# Tuning an antibody Fv against the copper chaperone CopZ

Target, CopZ from Actinomycetes: MSTTNLHVQGLTCNHCVMTVTKAVAAVPGVSAVSIDLVPHGTSTVHVDGDEAQAADVTAAITAAGYSVTD

Starting Fv: VH: QVQLVQSGAEVRKPGASVTVSCKTSGYTYKDYLLVWVRQAPGQGLEWMGVIDRDIDFSYFAQKFKGRVTLTRDTSTSTVFMELSSLRSDDTAIYYCARFLVEEEGDEYYFRIDFWGQGTLVTVSS VL: DIVMTQSPLSLPVTPGEAASISCRSSQSLLQRNGKNLLDWYLQKPGQSPQLLIYLASERHTGVPHRFSGSGSGTEFTLKISRVEAEDVGVYYCMQAYQGITFGQGTKVEIK

The site on CopZ includes a helix carrying N14, H15, V17, M18, T21, K22 and A25, a strand from S31 to D36, and loops at L11–C13 and L37–H40. At the start, CDR-H2 pairs with the strand, CDR-H3 lies against the helix, and CDR-L3 surrounds N14.

Antibody residues carry H: or L: for the heavy or light chain and are numbered sequentially along each; target residues have no prefix. All structures here are models, and the effects on binding are computed estimates that no experiment has checked. Each variant is compared with its parent, the best design so far.

## L:Y97->W

In CDR-L3, L:Y97 rests against C13 and shares a backbone hydrogen bond with N14. Tryptophan is predicted to weaken binding, so the parent stays. Both contacts survive, but other residues shift: L:Q98 leaves P39 for T12 and C13, H:Y59 trades L37 for I35, and H:V101 loses M18. The larger ring may disturb how the Fv sits.

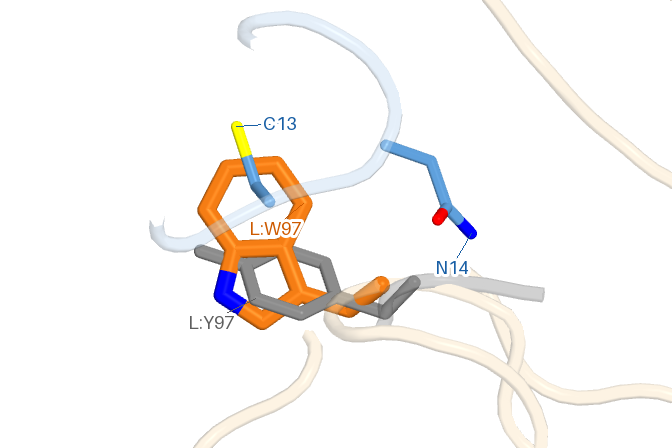
L:Y97->W beside C13 and N14, with the old side chain gray, the new one orange and target residues blue. Only one of the repeated predictions is pictured each time, with dashes for its possible hydrogen bonds; only those that persist from model to model count as bonds in the text.

## L:Q98->L

The next residue, L:Q98, touches P39. With leucine, predicted binding is essentially unchanged, and the mutation is not kept. Leucine reaches T12 and C13 as well as P39, but the wider contact brings no clear benefit in this parent.

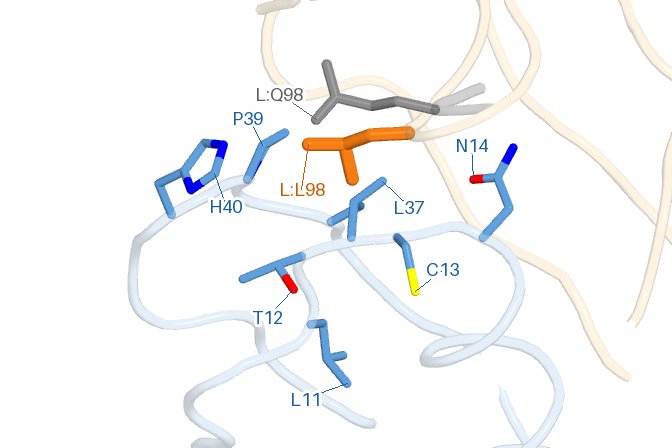
L:Q98->L among T12, C13, L37, P39 and H40.

## L:A96->Q

L:A96, also in CDR-L3, hydrogen-bonds to N14 through its backbone. The modelled interface deteriorates sharply with glutamine, and alanine stays. The variant cannot be placed reliably on CopZ, so its contacts are unknown. A long side chain may not fit where the loop holds N14.

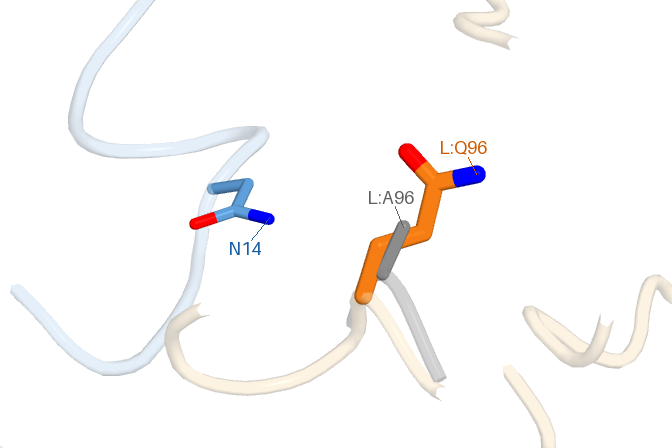
L:A96->Q near N14, with the variant overlaid on the parent's pose.

## H:Y108->D

In CDR-H3, H:Y108 lies against H15, M18 and K22, and its backbone bonds to H15. Aspartate leaves predicted binding about level, so the parent is retained. The new residue hydrogen-bonds to H15 and forms a salt bridge with K22. H:E103 also pairs with K22 and H:D106 bonds to H15, while H:V101 loses M18. The polar gains may simply offset the lost packing.

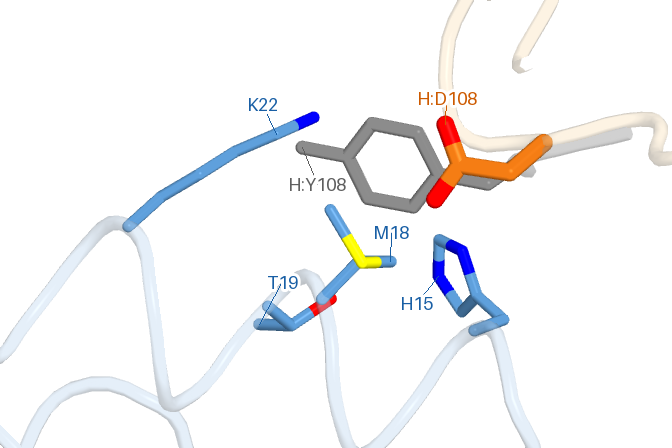
H:Y108->D facing H15, M18 and K22.

## H:Y59->W

H:Y59 in CDR-H2 contacts the hydrophobic pair V17 and L37. The modelled interface is no better or worse with tryptophan, and tyrosine remains. The larger ring keeps V17 and exchanges L37 for M18, apparently an even trade of nonpolar surface.

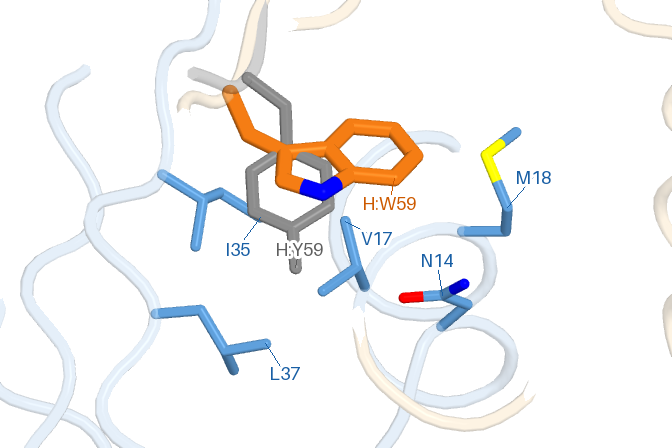
H:Y59->W near V17, M18, I35 and L37.

## H:F110->S

H:F110 in CDR-H3 presses against N14 and M18. Serine is predicted to weaken binding greatly and is discarded. No dependable binding arrangement emerges for this variant. A small polar side chain probably cannot replace the broad surface that the ring offers the helix.

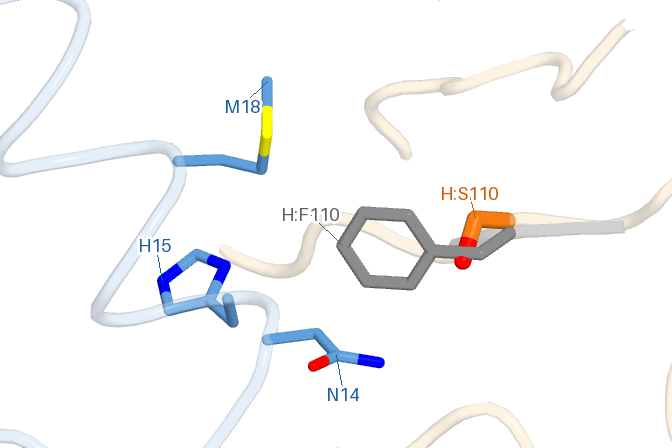
H:F110->S beside N14, H15 and M18.

## H:D56->N

H:D56 in CDR-H2 touches A32 and pairs backbone to backbone with V33. The modelled interface improves with asparagine, and this variant becomes the parent. The contacts are the same, so they do not explain the gain. One possibility is that a neutral amide costs less to shield from water than a charged carboxylate.

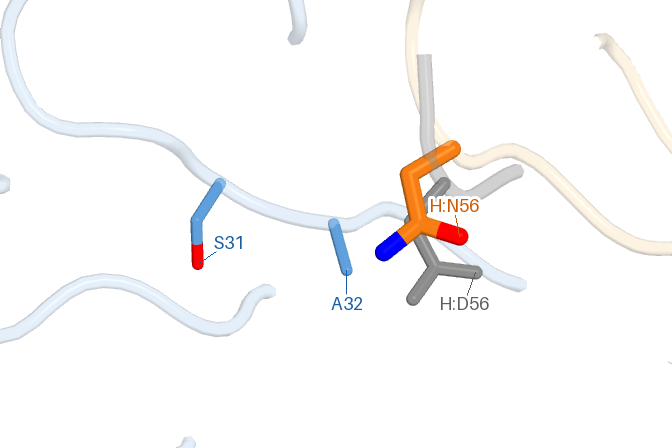
H:D56->N next to S31 and A32.

## H:Y108->D + L:Q98->L

In this parent, H:Y108 still covers H15, M18 and K22, while L:Q98 touches P39 and bonds to the T12 backbone. Together the mutations are predicted to strengthen binding, and both are carried forward.

H:D108 touches and hydrogen-bonds to H15, and L:L98 nestles among T12, C13, L37, P39 and H40. Along the strand, H:N56 gains a hydrogen bond to the S31 backbone, and H:F60 a backbone bond with I35. Leucine plausibly suits the largely nonpolar gap between the two loops. However, neither mutation helped alone in the starting design, and neither is tested singly with H:N56, so the credit cannot be assigned.

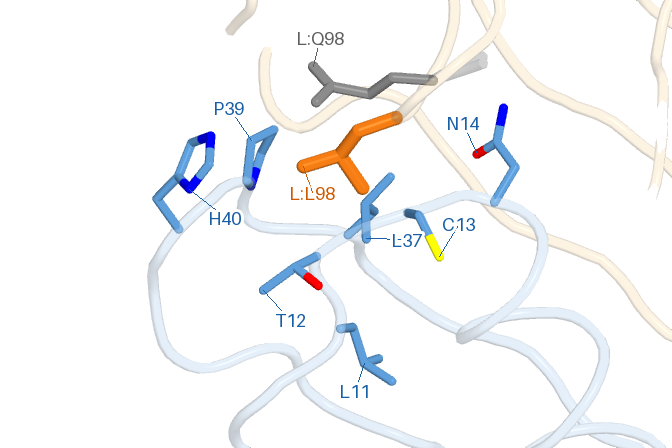
L:Q98->L, one of the pair, among T12, C13, L37, P39 and H40.

## H:F57->A

H:F57 in CDR-H2 spans helix and strand, contacting V17, T21, V33 and I35. Alanine is predicted to strengthen binding greatly, giving a new parent. It touches only T21, but H:I55 now reaches K22, H:F60 meets S34, and H:V101 regains M18. H:Y59 gives up contacts with N14 and L37. The ring may have been a wedge whose removal lets the surrounding surfaces settle. A residue with many contacts can still be an obstacle.

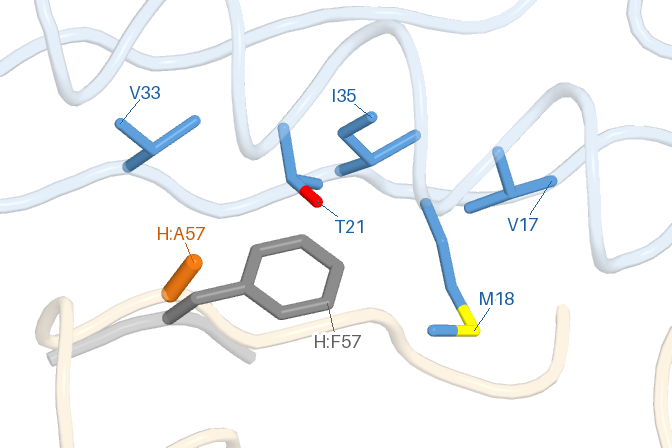
H:F57->A near V17, T21, V33 and I35.

## L:Q31->M

L:Q31 in CDR-L1 has no consistent contact with CopZ. Methionine makes little difference to predicted binding and is not adopted. It does not engage the target either, probably because the position is too distant.

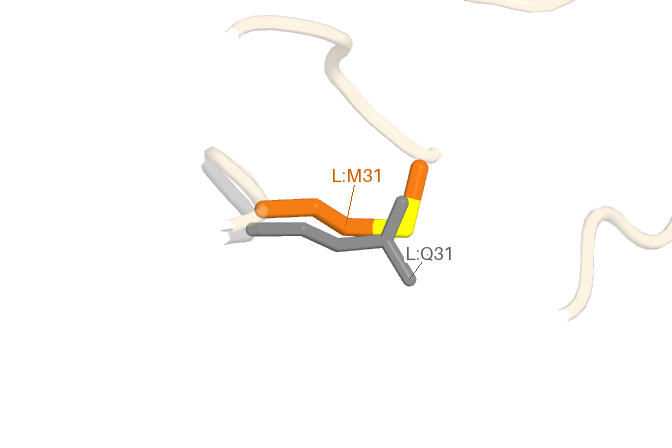
L:Q31->M, with no target residue close enough to show.

## H:S58->W

The backbone of H:S58 in CDR-H2 pairs with V33 and I35. With tryptophan the modelled interface deteriorates markedly, so serine stays. Those bonds persist and the ring contacts A32 and S34, but H:A57 slips from T21 to V33, and H:F60 loses both S34 and its backbone bond with L37. Bulk here seems to pry apart the neighbouring stretch of the pairing.

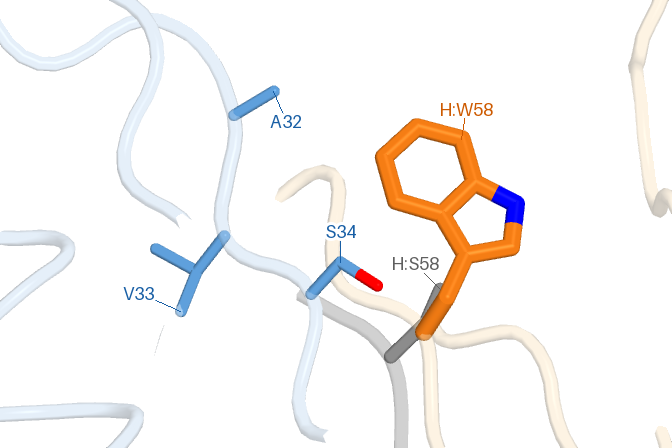
H:S58->W alongside A32, V33 and S34.

## H:Y109->L

H:Y109 lies between two contacting residues of CDR-H3 but has no stable partner on CopZ. Predicted binding holds steady with leucine, and the parent stands. Leucine also stays clear of the target, and a hydrogen bond regained between H:Y59 and N14 brings no evident advantage.

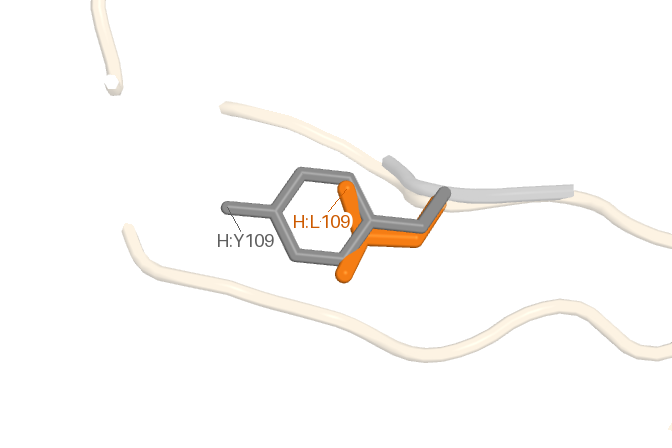
H:Y109->L, with no target residue nearby.

## H:L34->M + H:I55->L

H:L34 in CDR-H1 makes no lasting target contact, while H:I55 in CDR-H2 leans on K22 and A25. The modelled interface is much the same after the double mutation, and neither change is kept. H:M34 remains out of contact and H:L55 touches the same two residues, as might be expected of conservative hydrophobic swaps.

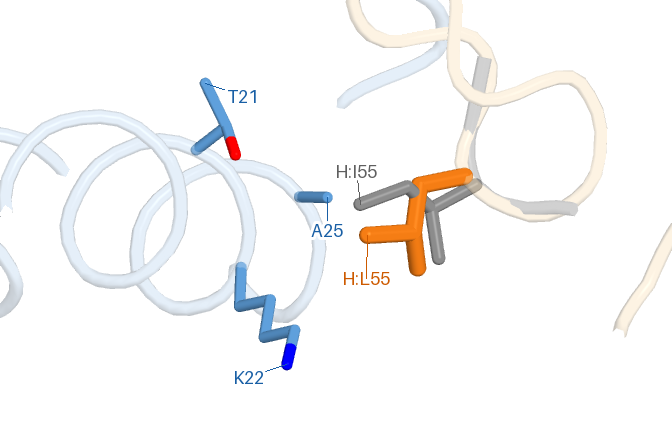
H:I55->L, one of the pair, beside T21, K22 and A25.

## H:Y59->K + L:A96->K

H:Y59 now sits against V17 and I35, and L:A96 still bonds to N14. The two lysines are predicted to weaken binding severely and are dropped. H:K59 keeps V17 but loses I35, L:K96 retains the backbone bond, and H:A57 loses T21. Charge beside a hydrophobic patch could be responsible, as could crowding at L:96, which would echo the glutamine result. This variant cannot separate the two.

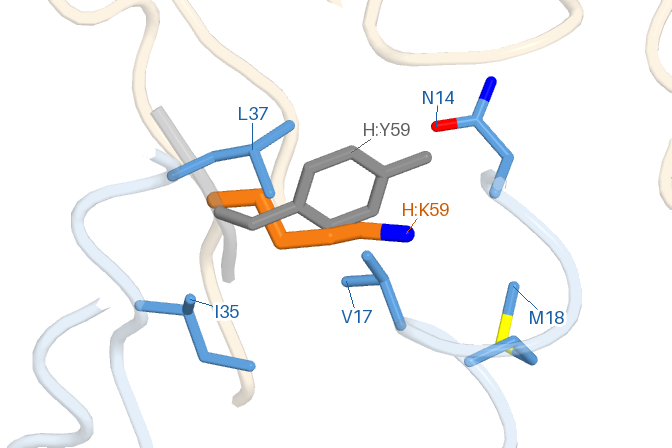
H:Y59->K, one of the pair, near V17, M18 and I35.

## H:E107->L

H:E107 in CDR-H3 has no regular contact with the target. Leucine has no appreciable effect on predicted binding, so glutamate remains. The new side chain only grazes H15, probably burying too little surface to matter.

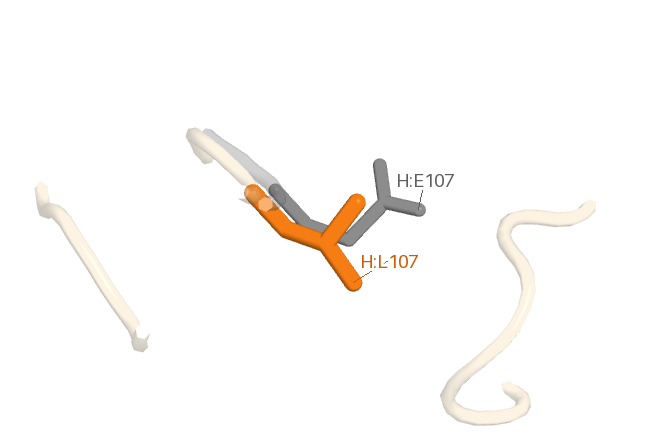
H:E107->L, with no target residue near enough to draw.

## H:D106->G

H:D106, in the same loop, bonds to H15 through its backbone. The modelled interface is comparable with glycine, and the parent is unchanged. Glycine merely brushes H15, suggesting that the bond contributes little.

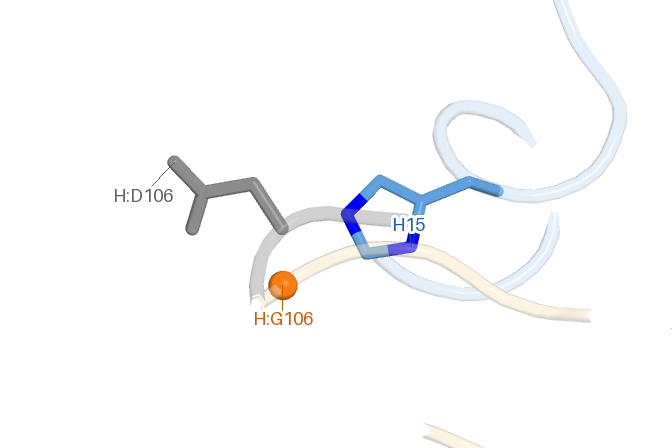
H:D106->G next to H15.

## The resulting design

The best design is the one reached with H:F57->A, carrying H:D56->N + H:F57->A + H:Y108->D + L:Q98->L. It is predicted to bind far more strongly than the starting Fv, and its interface is modelled with confidence.

Final Fv: VH: QVQLVQSGAEVRKPGASVTVSCKTSGYTYKDYLLVWVRQAPGQGLEWMGVIDRDINASYFAQKFKGRVTLTRDTSTSTVFMELSSLRSDDTAIYYCARFLVEEEGDEDYFRIDFWGQGTLVTVSS VL: DIVMTQSPLSLPVTPGEAASISCRSSQSLLQRNGKNLLDWYLQKPGQSPQLLIYLASERHTGVPHRFSGSGSGTEFTLKISRVEAEDVGVYYCMQAYLGITFGQGTKVEIK

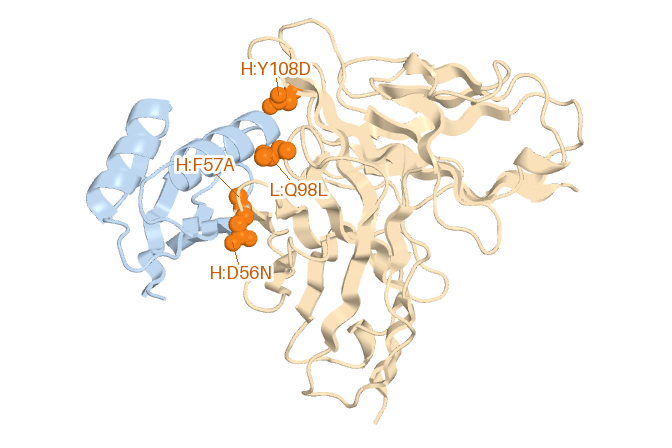
The final complex, with CopZ pale blue, the Fv pale orange and the mutated side chains as orange spheres.

## What CopZ wants from a binder

Along S31–L37, the predictions favor backbone pairing through H:N56, H:S58 and H:F60. The preferred side chains are a neutral amide at H:56 and small residues at H:57 and H:58, where the large aromatics examined fare much worse.

On the helix, they favor hydrophobic cover: an aromatic at H:110 against N14 and M18, tyrosine or tryptophan at H:59 against V17, and an aliphatic residue at H:55. Acidic H:D108 and H:E103 complement H15 and K22, although their separate value is unproven.

Around N14, the models rely on backbone bonds from L:A96, L:Y97 and L:G99, with L:L98 bridging the target's loops. They argue against lengthening L:96, enlarging L:97 to tryptophan, shrinking H:110 to serine, or placing lysines at H:59 and L:96 together. The mutations tried at peripheral positions L:31, H:34, H:106, H:107 and H:109 offer no predicted gain.